Mutations in a minibinder against a Galbibacter F420-dependent NADP oxidoreductase

The binder covered a patch of helix, strand edges and loops on the coenzyme F420-dependent NADP oxidoreductase from Galbibacter, where an exposed tryptophan lay among charged and polar side chains. All structures and binding outcomes here were computed, and none has been checked by experiment.

Target sequence: MKPKTITIIGEYENFPQILLEDLIAQDLQLLFISAGQQKDARFIEKFDELETLAELEFISCEKQACWEADVIILYNPSVIQSKILERIREVATQKTILIISTQSTTINFKALLPHSKVIEIQEKEIKEDTLNTYFSLGEKKVSTPLDSH

Starting binder, 75 residues: MSEDNFPIRNPERIIESKIEWLEEYKEKYGIDIDKDKEEVRESLEELIEEGVEPVGIDRWFLERSLKIIEIYKNR

Here is the predicted structure of the unmutated complex.
């Protein structure tokens, strides 16, 4: 059975480290939009030193990545032109969409992505358990001083 | 806007994902995909009339959801 798929749209180099570490430690498929072979390869080097269970893939087609996703993370959409949102609208249906903004915005994302569950947060609000607060993704790494199952 | 072609990978997983998404609303909005197609249609039509979340429940959303449920049940 394939793990859940998380697609990240936006400048992945600036993606919050706390969230990145949380995602890669889970049994997930992570799709990033390719920014070119050199940038993609440089980003991958970060994972050599991190605990990584997730499978990562860089994909060129935004619509394909969003179609495959269970969750779509839009990172800093004020930098992403609004035309990207129009392009993915038809495939970003019946998904959970997490929008992470670095600044306040007047963009009405629920109106632009009307057929999905849209969650908007500010980057300043991110904590270690932010993803758990809003949704369960993959099997969590069991790490307890008390064996609880 | 013209629709771009892209390869469809893991279509069964995508259908499962959309079903899981719909079931999240089962207890909140009364959507029960295990019911017969017409009963599910009636539940979705009630949500459209009430304007309940998710935002944009409309005729397109209803027809798309029913098709996904049909595909899932026939797999």
């Amino acid at each position: 059975m394939k793990p859940k798929t998380i697609t990240i749209i936006g400048e992945y180099e600036n993606f919050p480290q706390i969230l990145l570490e949380d995602l890669i430690a889970q049994d997930l498929q992570l799709l990033f939009i390719s920014a070119g072979q050199q940038k993609d390869a440089r980003f991958i080097e970060k994972f050599d030193e991190l605990e990584t269970l997730a499978e990562l893939e860089f994909i060129s087609c935004e619509k394909q990545a969003c179609w495959e996703a269970d969750v779509i993370i839009l990172y800093n959409p004020s930098v992403i032109q609004s035309k990207i949102l129009e392009r993915i609208r038809e495939v970003a249906t019946q998904k959970t969409i997490l929008i992470i903004s670095t600044q306040s915005t007047t963009i009405n994302f629920k109106a632009l992505l009307p057929h999905s569950k849209v969650i908007e947060i500010q980057e300043k609000e991110i904590k270690e358990d932010t993803l758990n607060t809003y949704f369960s993704l993959g099997e969590k790494k069991v790490s307890t001083p008390l064996d609880s199952h | 806007m013209s629709e771009d072609n892209f390869p469809i990978r893991n279509p069964e997983r995508i259908i499962e994902s959309k079903i899981e998404w719909l079931e999240e609303y089962k207890e909140k909005y009364g959507i029960d995909i295990d019911k017969d197609k017409e009963e599910v249609r009636e539940s979705l039509e009630e949500l459209i009339e009430e304007g309940v979340e998710p935002v944009g429940i409309d005729r397109w959303f209803l027809e798309r959801s029913l098709k996904i449920i049909e595909i899932y049940k026939n797999r």

At the start, the binder's N-terminal loop lay against the target helix carrying Lys63, Gln64, Trp67 and Glu68. Its first helix ran past the target's Lys2, Asp70 and Lys95, and its third helix met Thr93, Gln94 and His115. Each design mutated the best binder so far, called the parent sequence, which changed only when a design improved on it.

D58N replaced an aspartate in the binder's third helix that hydrogen-bonded to the target's His115. With it in place, predicted binding was about the same, and the parent sequence stayed. The binder shifted, leaving Asn58 just grazing the target's Glu90. New hydrogen bonds to the target's Gln64, Trp67 and Gln94 may have offset the lost bond and some lost packing.

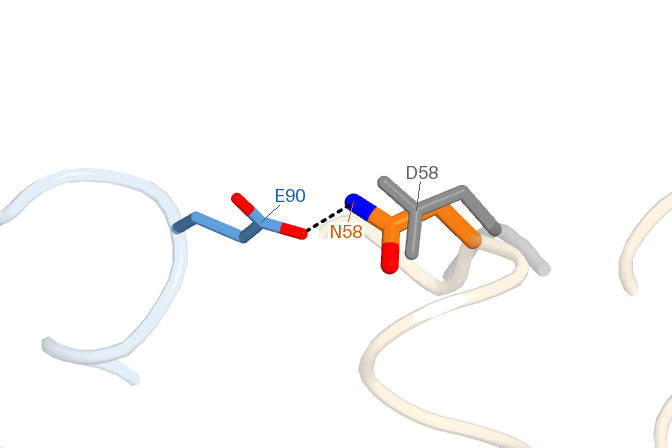
D58N near the target's Glu90, with the old binder laid onto the new pose, the old side chain in gray, the new one in orange and target residues in blue. Throughout, dashed lines are the polar contacts of just the one model drawn; the text follows the consensus of the predictions, so the two can differ.

I14V shortened a first-helix residue that packed against the target's Trp67. The change seemed to hurt predicted binding and was dropped. The binder could no longer be placed with confidence. Valine has one carbon fewer and suits helices less well, so it may have left the indole poorly covered.

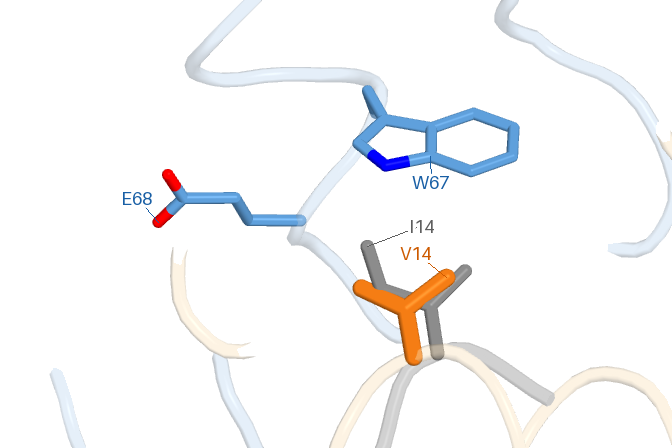
I14V beside the target's Trp67 and Glu68.

D4N+E45K+E49D altered the binder's loop residue Asp4, which only brushed the target's Lys63, and two second-helix glutamates with no lasting target contact. In the modelled complex this design bound far more favorably, and it became the parent sequence. Asn4 hydrogen-bonded to Lys63, while Lys45 and Asp49 stayed clear of the target. The pose shifted, bringing the binder's Pro54 and Asp58 against the target's Trp67 and its Val55 against Glu90. Fuller burial of the tryptophan plausibly helped, though this design alone could not credit any one mutation.

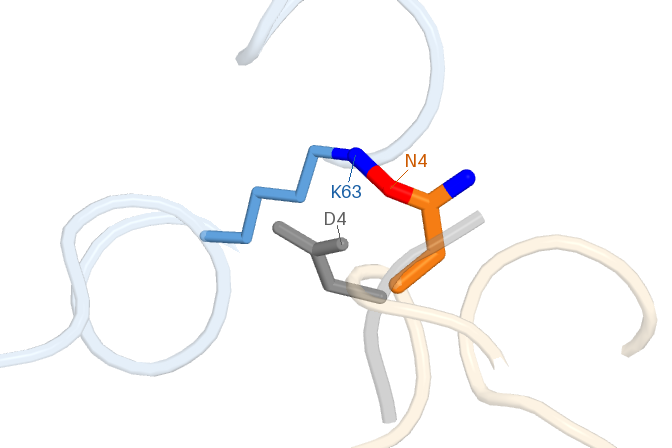
D4N beside the target's Lys63.

R9A+P54V+D58E changed the binder's Arg9, which formed salt bridges with the target's Glu57 and Glu68, along with Pro54 and Asp58, which both packed on and hydrogen-bonded to Trp67, the proline through its backbone. Following these mutations, predicted binding was greatly reduced, and they were discarded. Ala9 made no lasting contact, Val54 kept the packing without the backbone bond, and Glu58 bonded to the target's Trp67 and Thr93. The lost salt bridges were a likely cost, but the three effects could not be separated.

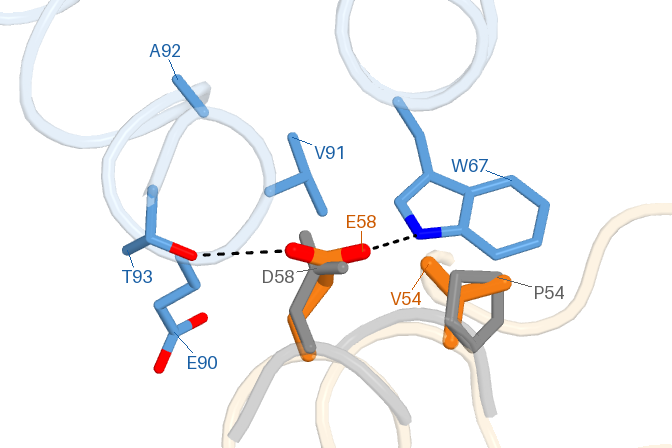
D58E and P54V with the target's Trp67, Glu90, Val91, Ala92 and Thr93.

D58N was then made in the new parent sequence, where Asp58 hydrogen-bonded to the target's Trp67 and packed against it and Thr93. Should the binder carry it here, its affinity would be expected to fall sharply, so Asp58 stayed. The pose moved, Asn58 again only grazed the target's Glu90, and the binder's Arg13 lost the target's Lys2 and Asp70. A carboxylate accepts an indole hydrogen bond more strongly than an amide does, which may explain why a swap tolerated earlier was costly once this position faced Trp67.

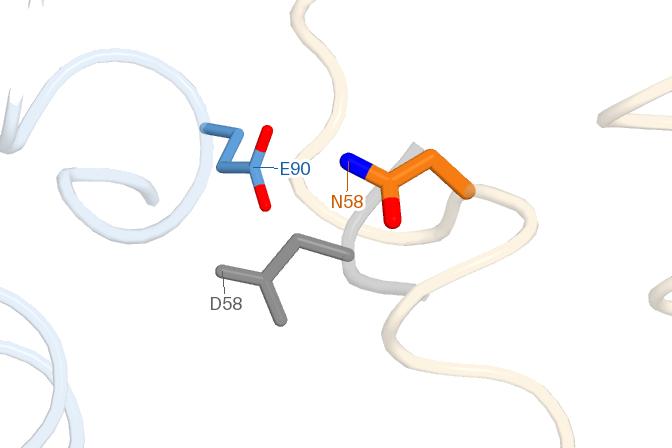
D58N near the target's Glu90, with the old binder laid onto the new pose.

W21H replaced the first-helix tryptophan that lay on the target's Gln94 and Lys95. It made for a much worse predicted binder and was rejected. No reliable pose emerged. The smaller, more polar imidazole probably could not cover the aliphatic stems of those side chains as the indole had.

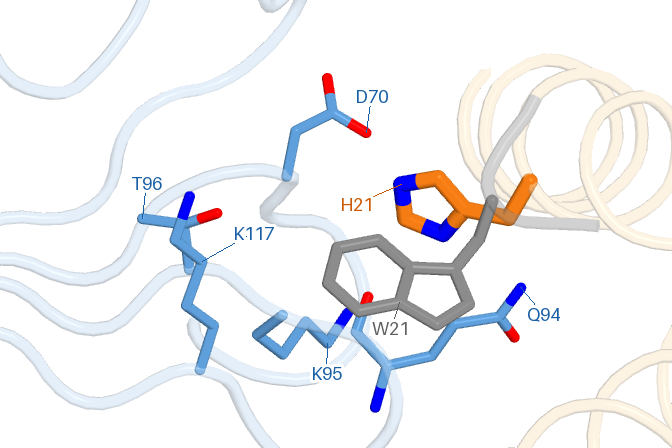
W21H with the target's Asp70, Gln94, Lys95, Thr96 and Lys117.

P7K changed a binder loop proline that made only glancing contact with the target's Gln64. With lysine there, predicted binding was far worse, and the proline was kept. The model found no dependable placement. So slight a contact did not explain the loss; the proline may have stiffened the loop between the binder's Phe6 and Arg9.

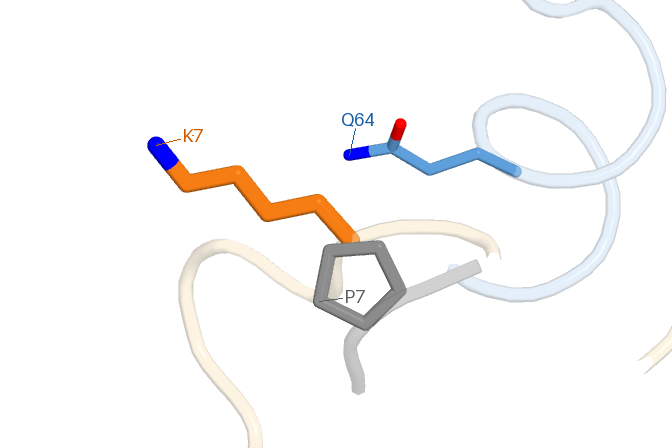
P7K beside the target's Gln64.

R9Y+W21Q+Y25L replaced the binder's arginine that paired with the target's Glu57 and Glu68, its tryptophan on Gln94 and Lys95, and a tyrosine at the edge of Gln94. The combination seemed to hurt predicted binding badly and was set aside. The pose became uncertain. Either the missing charge or the missing aromatic surface could have been responsible.

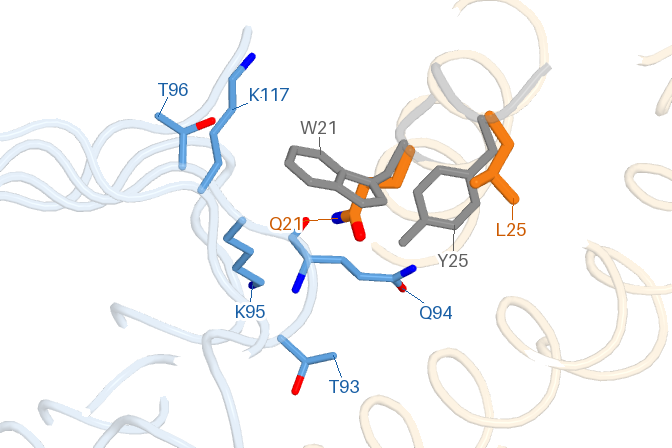
W21Q and Y25L, laid onto the earlier design's pose, with the target's Thr93, Gln94, Lys95, Thr96 and Lys117.

F6L+R13K+E16I altered the binder's Phe6, which packed among the target's Cys61, Lys63, Gln64 and Trp67, and its Arg13 and Glu16, which both lay against Lys2. Arg13 also bonded to the backbone of the target's Pro3 and paired with Asp70. In simulations this design bound far less favorably than the parent sequence and was dropped. No convincing complex formed. Leucine lacks a flat ring and lysine offers fewer hydrogen bonds than arginine, but no mutation was isolated.

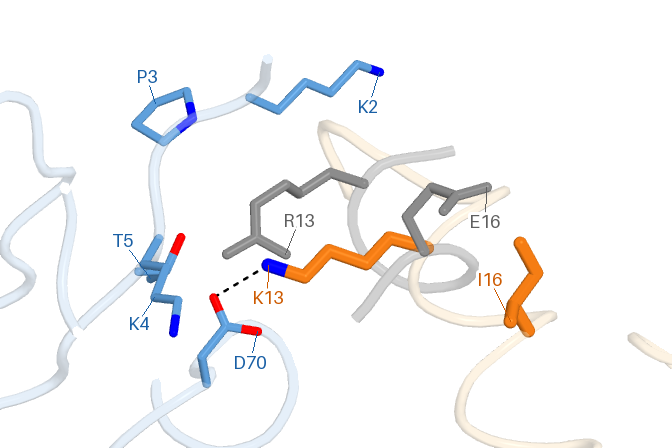
R13K and E16I with the target's Lys2, Pro3, Lys4, Thr5 and Asp70.

F6Q+W21L+D58A changed the binder's Phe6 and Asp58, both in contact with the target's Trp67, and its Trp21 on Gln94 and Lys95. Following these mutations, predicted binding fell steeply, and none was kept. The binder had no well-defined pose, plausibly because its loop and both contacting helices lost anchors at once.

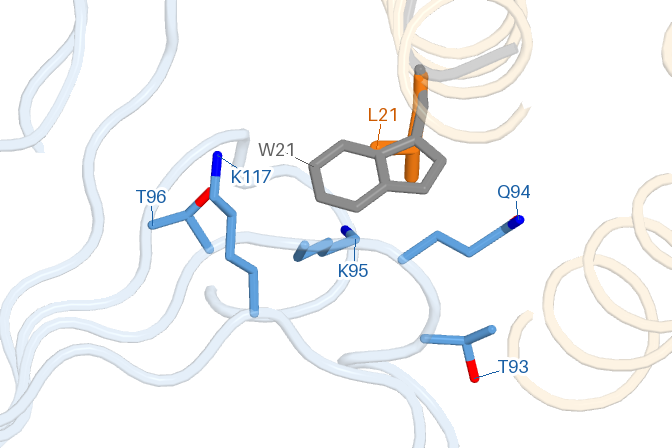
W21L, laid onto the earlier design's pose, with the target's Thr93, Gln94, Lys95, Thr96 and Lys117.

W21Y+Y25W+F61W exchanged the binder's aromatics around the target's Gln94, which Trp21 and Phe61 packed against and Tyr25 skimmed. A binder carrying them would be expected to lose much of its affinity, so the parent sequence stood. No trustworthy pose was found. Aromatic character alone apparently was not enough: tyrosine may have covered too little, or the new tryptophans may have crowded the site.

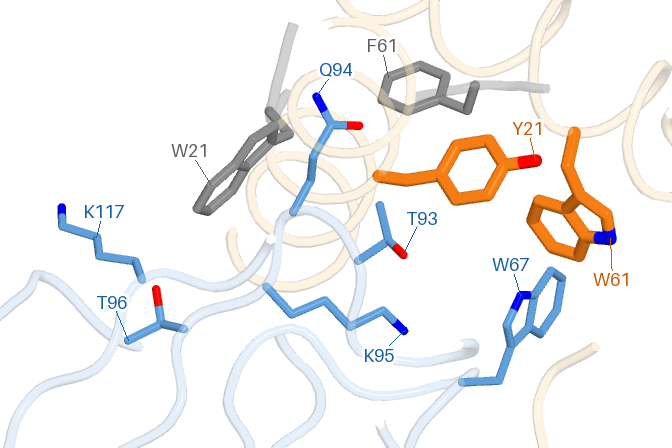
W21Y and F61W, laid onto the earlier design's pose, with the target's Trp67, Thr93, Gln94, Lys95, Thr96 and Lys117.

N4D restored the starting aspartate in place of the asparagine bonded to the target's Lys63, leaving the binder's Lys45 and Asp49 intact. It made for a far worse predicted binder, and Asn4 stayed. Asp4 formed a salt bridge with Lys63 but also sat near the target's Glu90. The pose shifted, undoing the packing of the binder's Pro54, Val55 and Asp58. This tied much of the earlier gain to Asn4, probably because a neutral amide could bond to the lysine without repelling the glutamate.

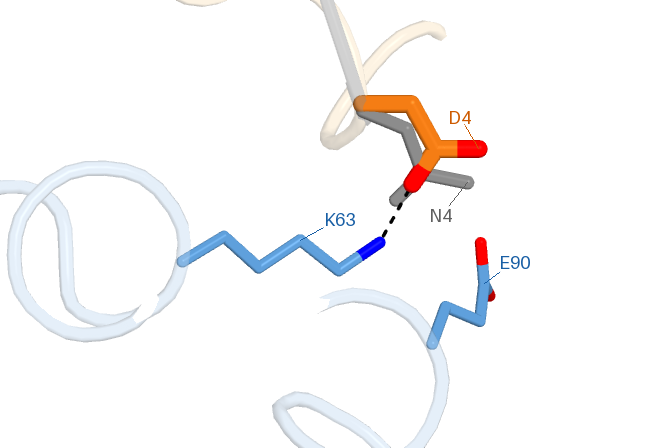
N4D with the target's Lys63 and Glu90.

E20S removed a first-helix glutamate that paired with the target's Lys4 while lying near the like-charged Asp70. With serine in place, predicted binding was much worse, and the mutation was rejected. Ser20 made no lasting contact, and the binder moved, its Arg13 leaving the target's Lys2 and Asp70 for Gln29 and Glu55. The glutamate may have helped hold the helix in register despite the nearby repulsion.

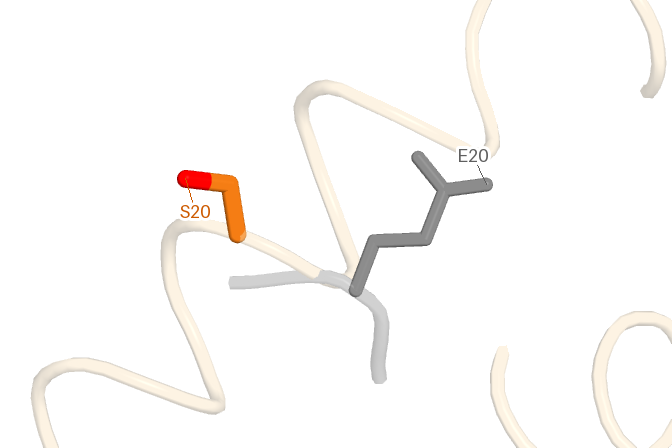
E20S, with the old binder laid onto the new pose and no target residue close enough to draw.

F6W enlarged the binder ring nestled among the target's Cys61, Lys63, Gln64 and Trp67. The change seemed to hurt predicted binding severely and was not kept. The binder could not be docked with confidence, suggesting that the niche had too little room for an indole.

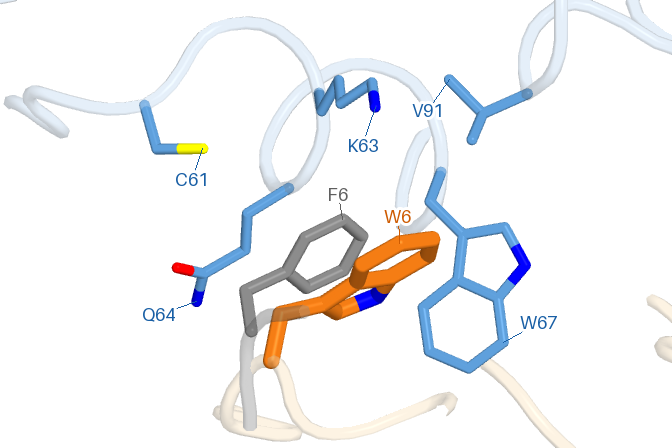
F6W with the target's Cys61, Lys63, Gln64, Trp67 and Val91.

P54S replaced the third-helix proline that packed on the target's Trp67 and bonded to it through the backbone. The modelled design bound far less favorably than the parent sequence, which was retained. Ser54 had no lasting contact, and in the shifted pose the binder's Phe6 also left Trp67. Proline probably supplied both a nonpolar face and a fixed backbone; valine had earlier kept only the packing.

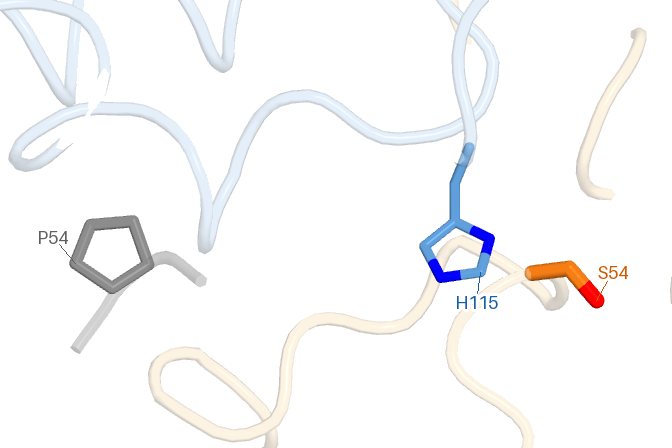
P54S near the target's His115, with the old binder laid onto the new pose.

K28E reversed the charge of a first-helix residue with no persistent target contact. Following this mutation, predicted binding was enhanced, and the design became the parent sequence. Glu28 also stayed off the target, while the backbone of the binder's Leu62 gained a hydrogen bond to the target's Gln94. Direct contact did not explain the gain, though a negative charge may have suited the target's Lys95 and Lys117 at a distance.

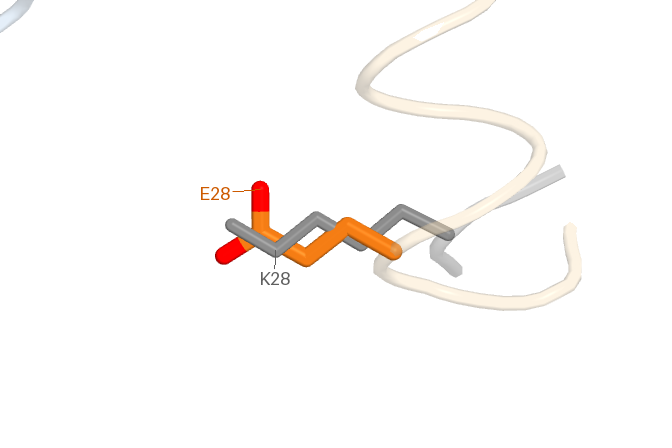
K28E, with no target residue close enough to draw.

F61L changed a third-helix phenylalanine that packed on the target's Gln94. With leucine there, affinity would be expected to hold roughly steady, so the parent sequence was unchanged. Leu61 kept the same contact, with small gains and losses elsewhere. The position seemed to need nonpolar bulk more than a ring.

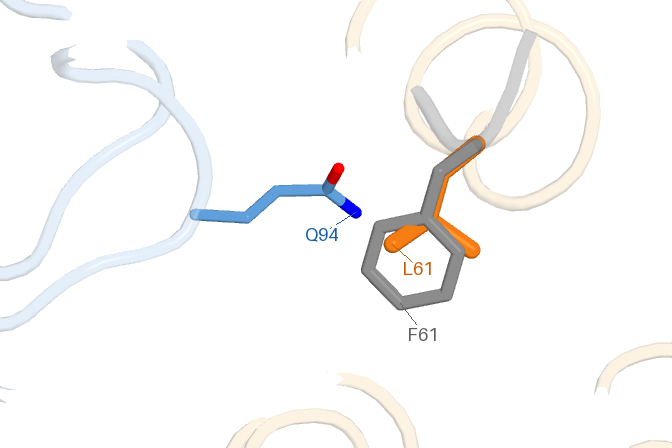
F61L beside the target's Gln94.

E3L+I14L+L62N altered the binder's Glu3, which grazed the target's Cys61 and Lys63, its Ile14, packed on Trp67 and Glu68, and its Leu62, which bonded to Gln94 and lay against it and His115. Together they made for a far worse predicted binder and were discarded. No pose was reliable. A reshaped side chain at 14 or a polar one at 62 could each have spoiled the packing.

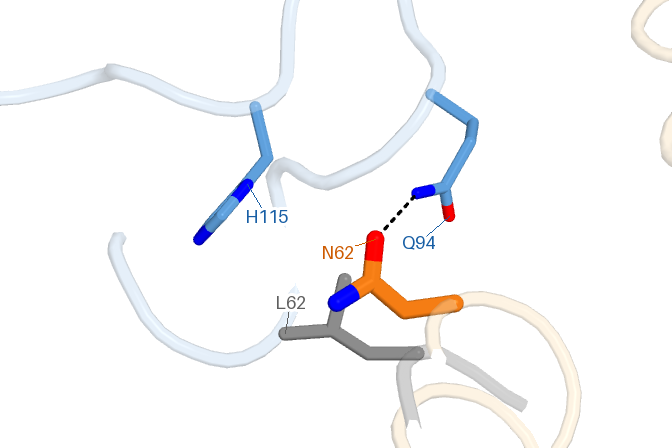
L62N with the target's Gln94 and His115.

E16K+S17I+D58E changed the binder's Glu16, which lay against the target's Lys2, and its Ser17 and Asp58, hydrogen-bonded to Asp70 and Trp67 respectively. With these in place, predicted binding was much worse, and the parent sequence stayed. Lys16 hardly reached Lys2, Ile17 packed on Asp70 without a hydrogen bond, and Glu58 bonded to the target's Trp67 and Thr93. The backbone bonds from the binder's Pro54 and Leu62 vanished. Like charges and a nonpolar group against a carboxylate were plausible costs, though neither was isolated.

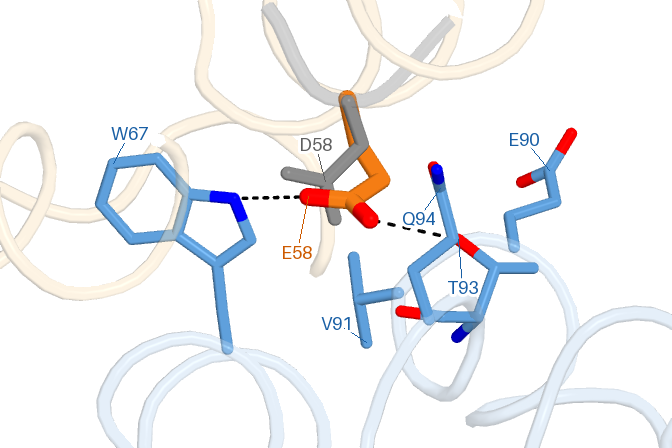
D58E with the target's Trp67, Glu90, Val91, Thr93 and Gln94.

The best design overall carried D4N+K28E+E45K+E49D. It was predicted to bind far better than the starting binder, with a confidently modelled interface.

Final sequence: MSENNFPIRNPERIIESKIEWLEEYKEEYGIDIDKDKEEVRESLKELIDEGVEPVGIDRWFLERSLKIIEIYKNR

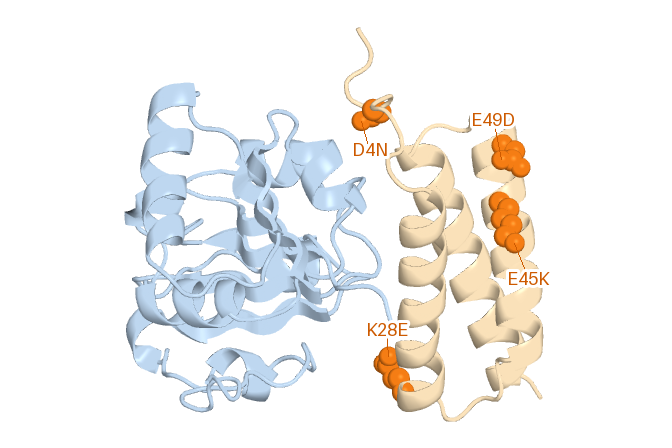
The whole final complex, with the target in pale blue, the binder in pale orange and the side chains that differ from the start as orange spheres.

The predictions favored a binder that enclosed the target's Trp67 with closely fitted side chains: Phe6, Ile8, Ile14, Pro54 and Ile57, with Asp58 accepting a hydrogen bond. A second patch, around the target's Gln94 and Lys95, favored the broad ring of the binder's Trp21, supported by Leu62, by hydrogen bonds from Tyr25 and Ser65, and by either phenylalanine or leucine at 61. At the rim, the models preferred neutral Asn4 by the target's Lys63, a rigid Pro7 and acidic residues at 20 and 28. The binder's Arg9 against the target's Glu57 and Glu68, Arg13 and Glu16 by Lys2, and Ser17 on Asp70 also looked worth keeping, although they were only mutated in combinations. The predictions argued against aspartate at binder position 4, a larger ring at 6, smaller side chains at 14 or 21, and losing the proline at 54 or, in this pose, the carboxylate at 58.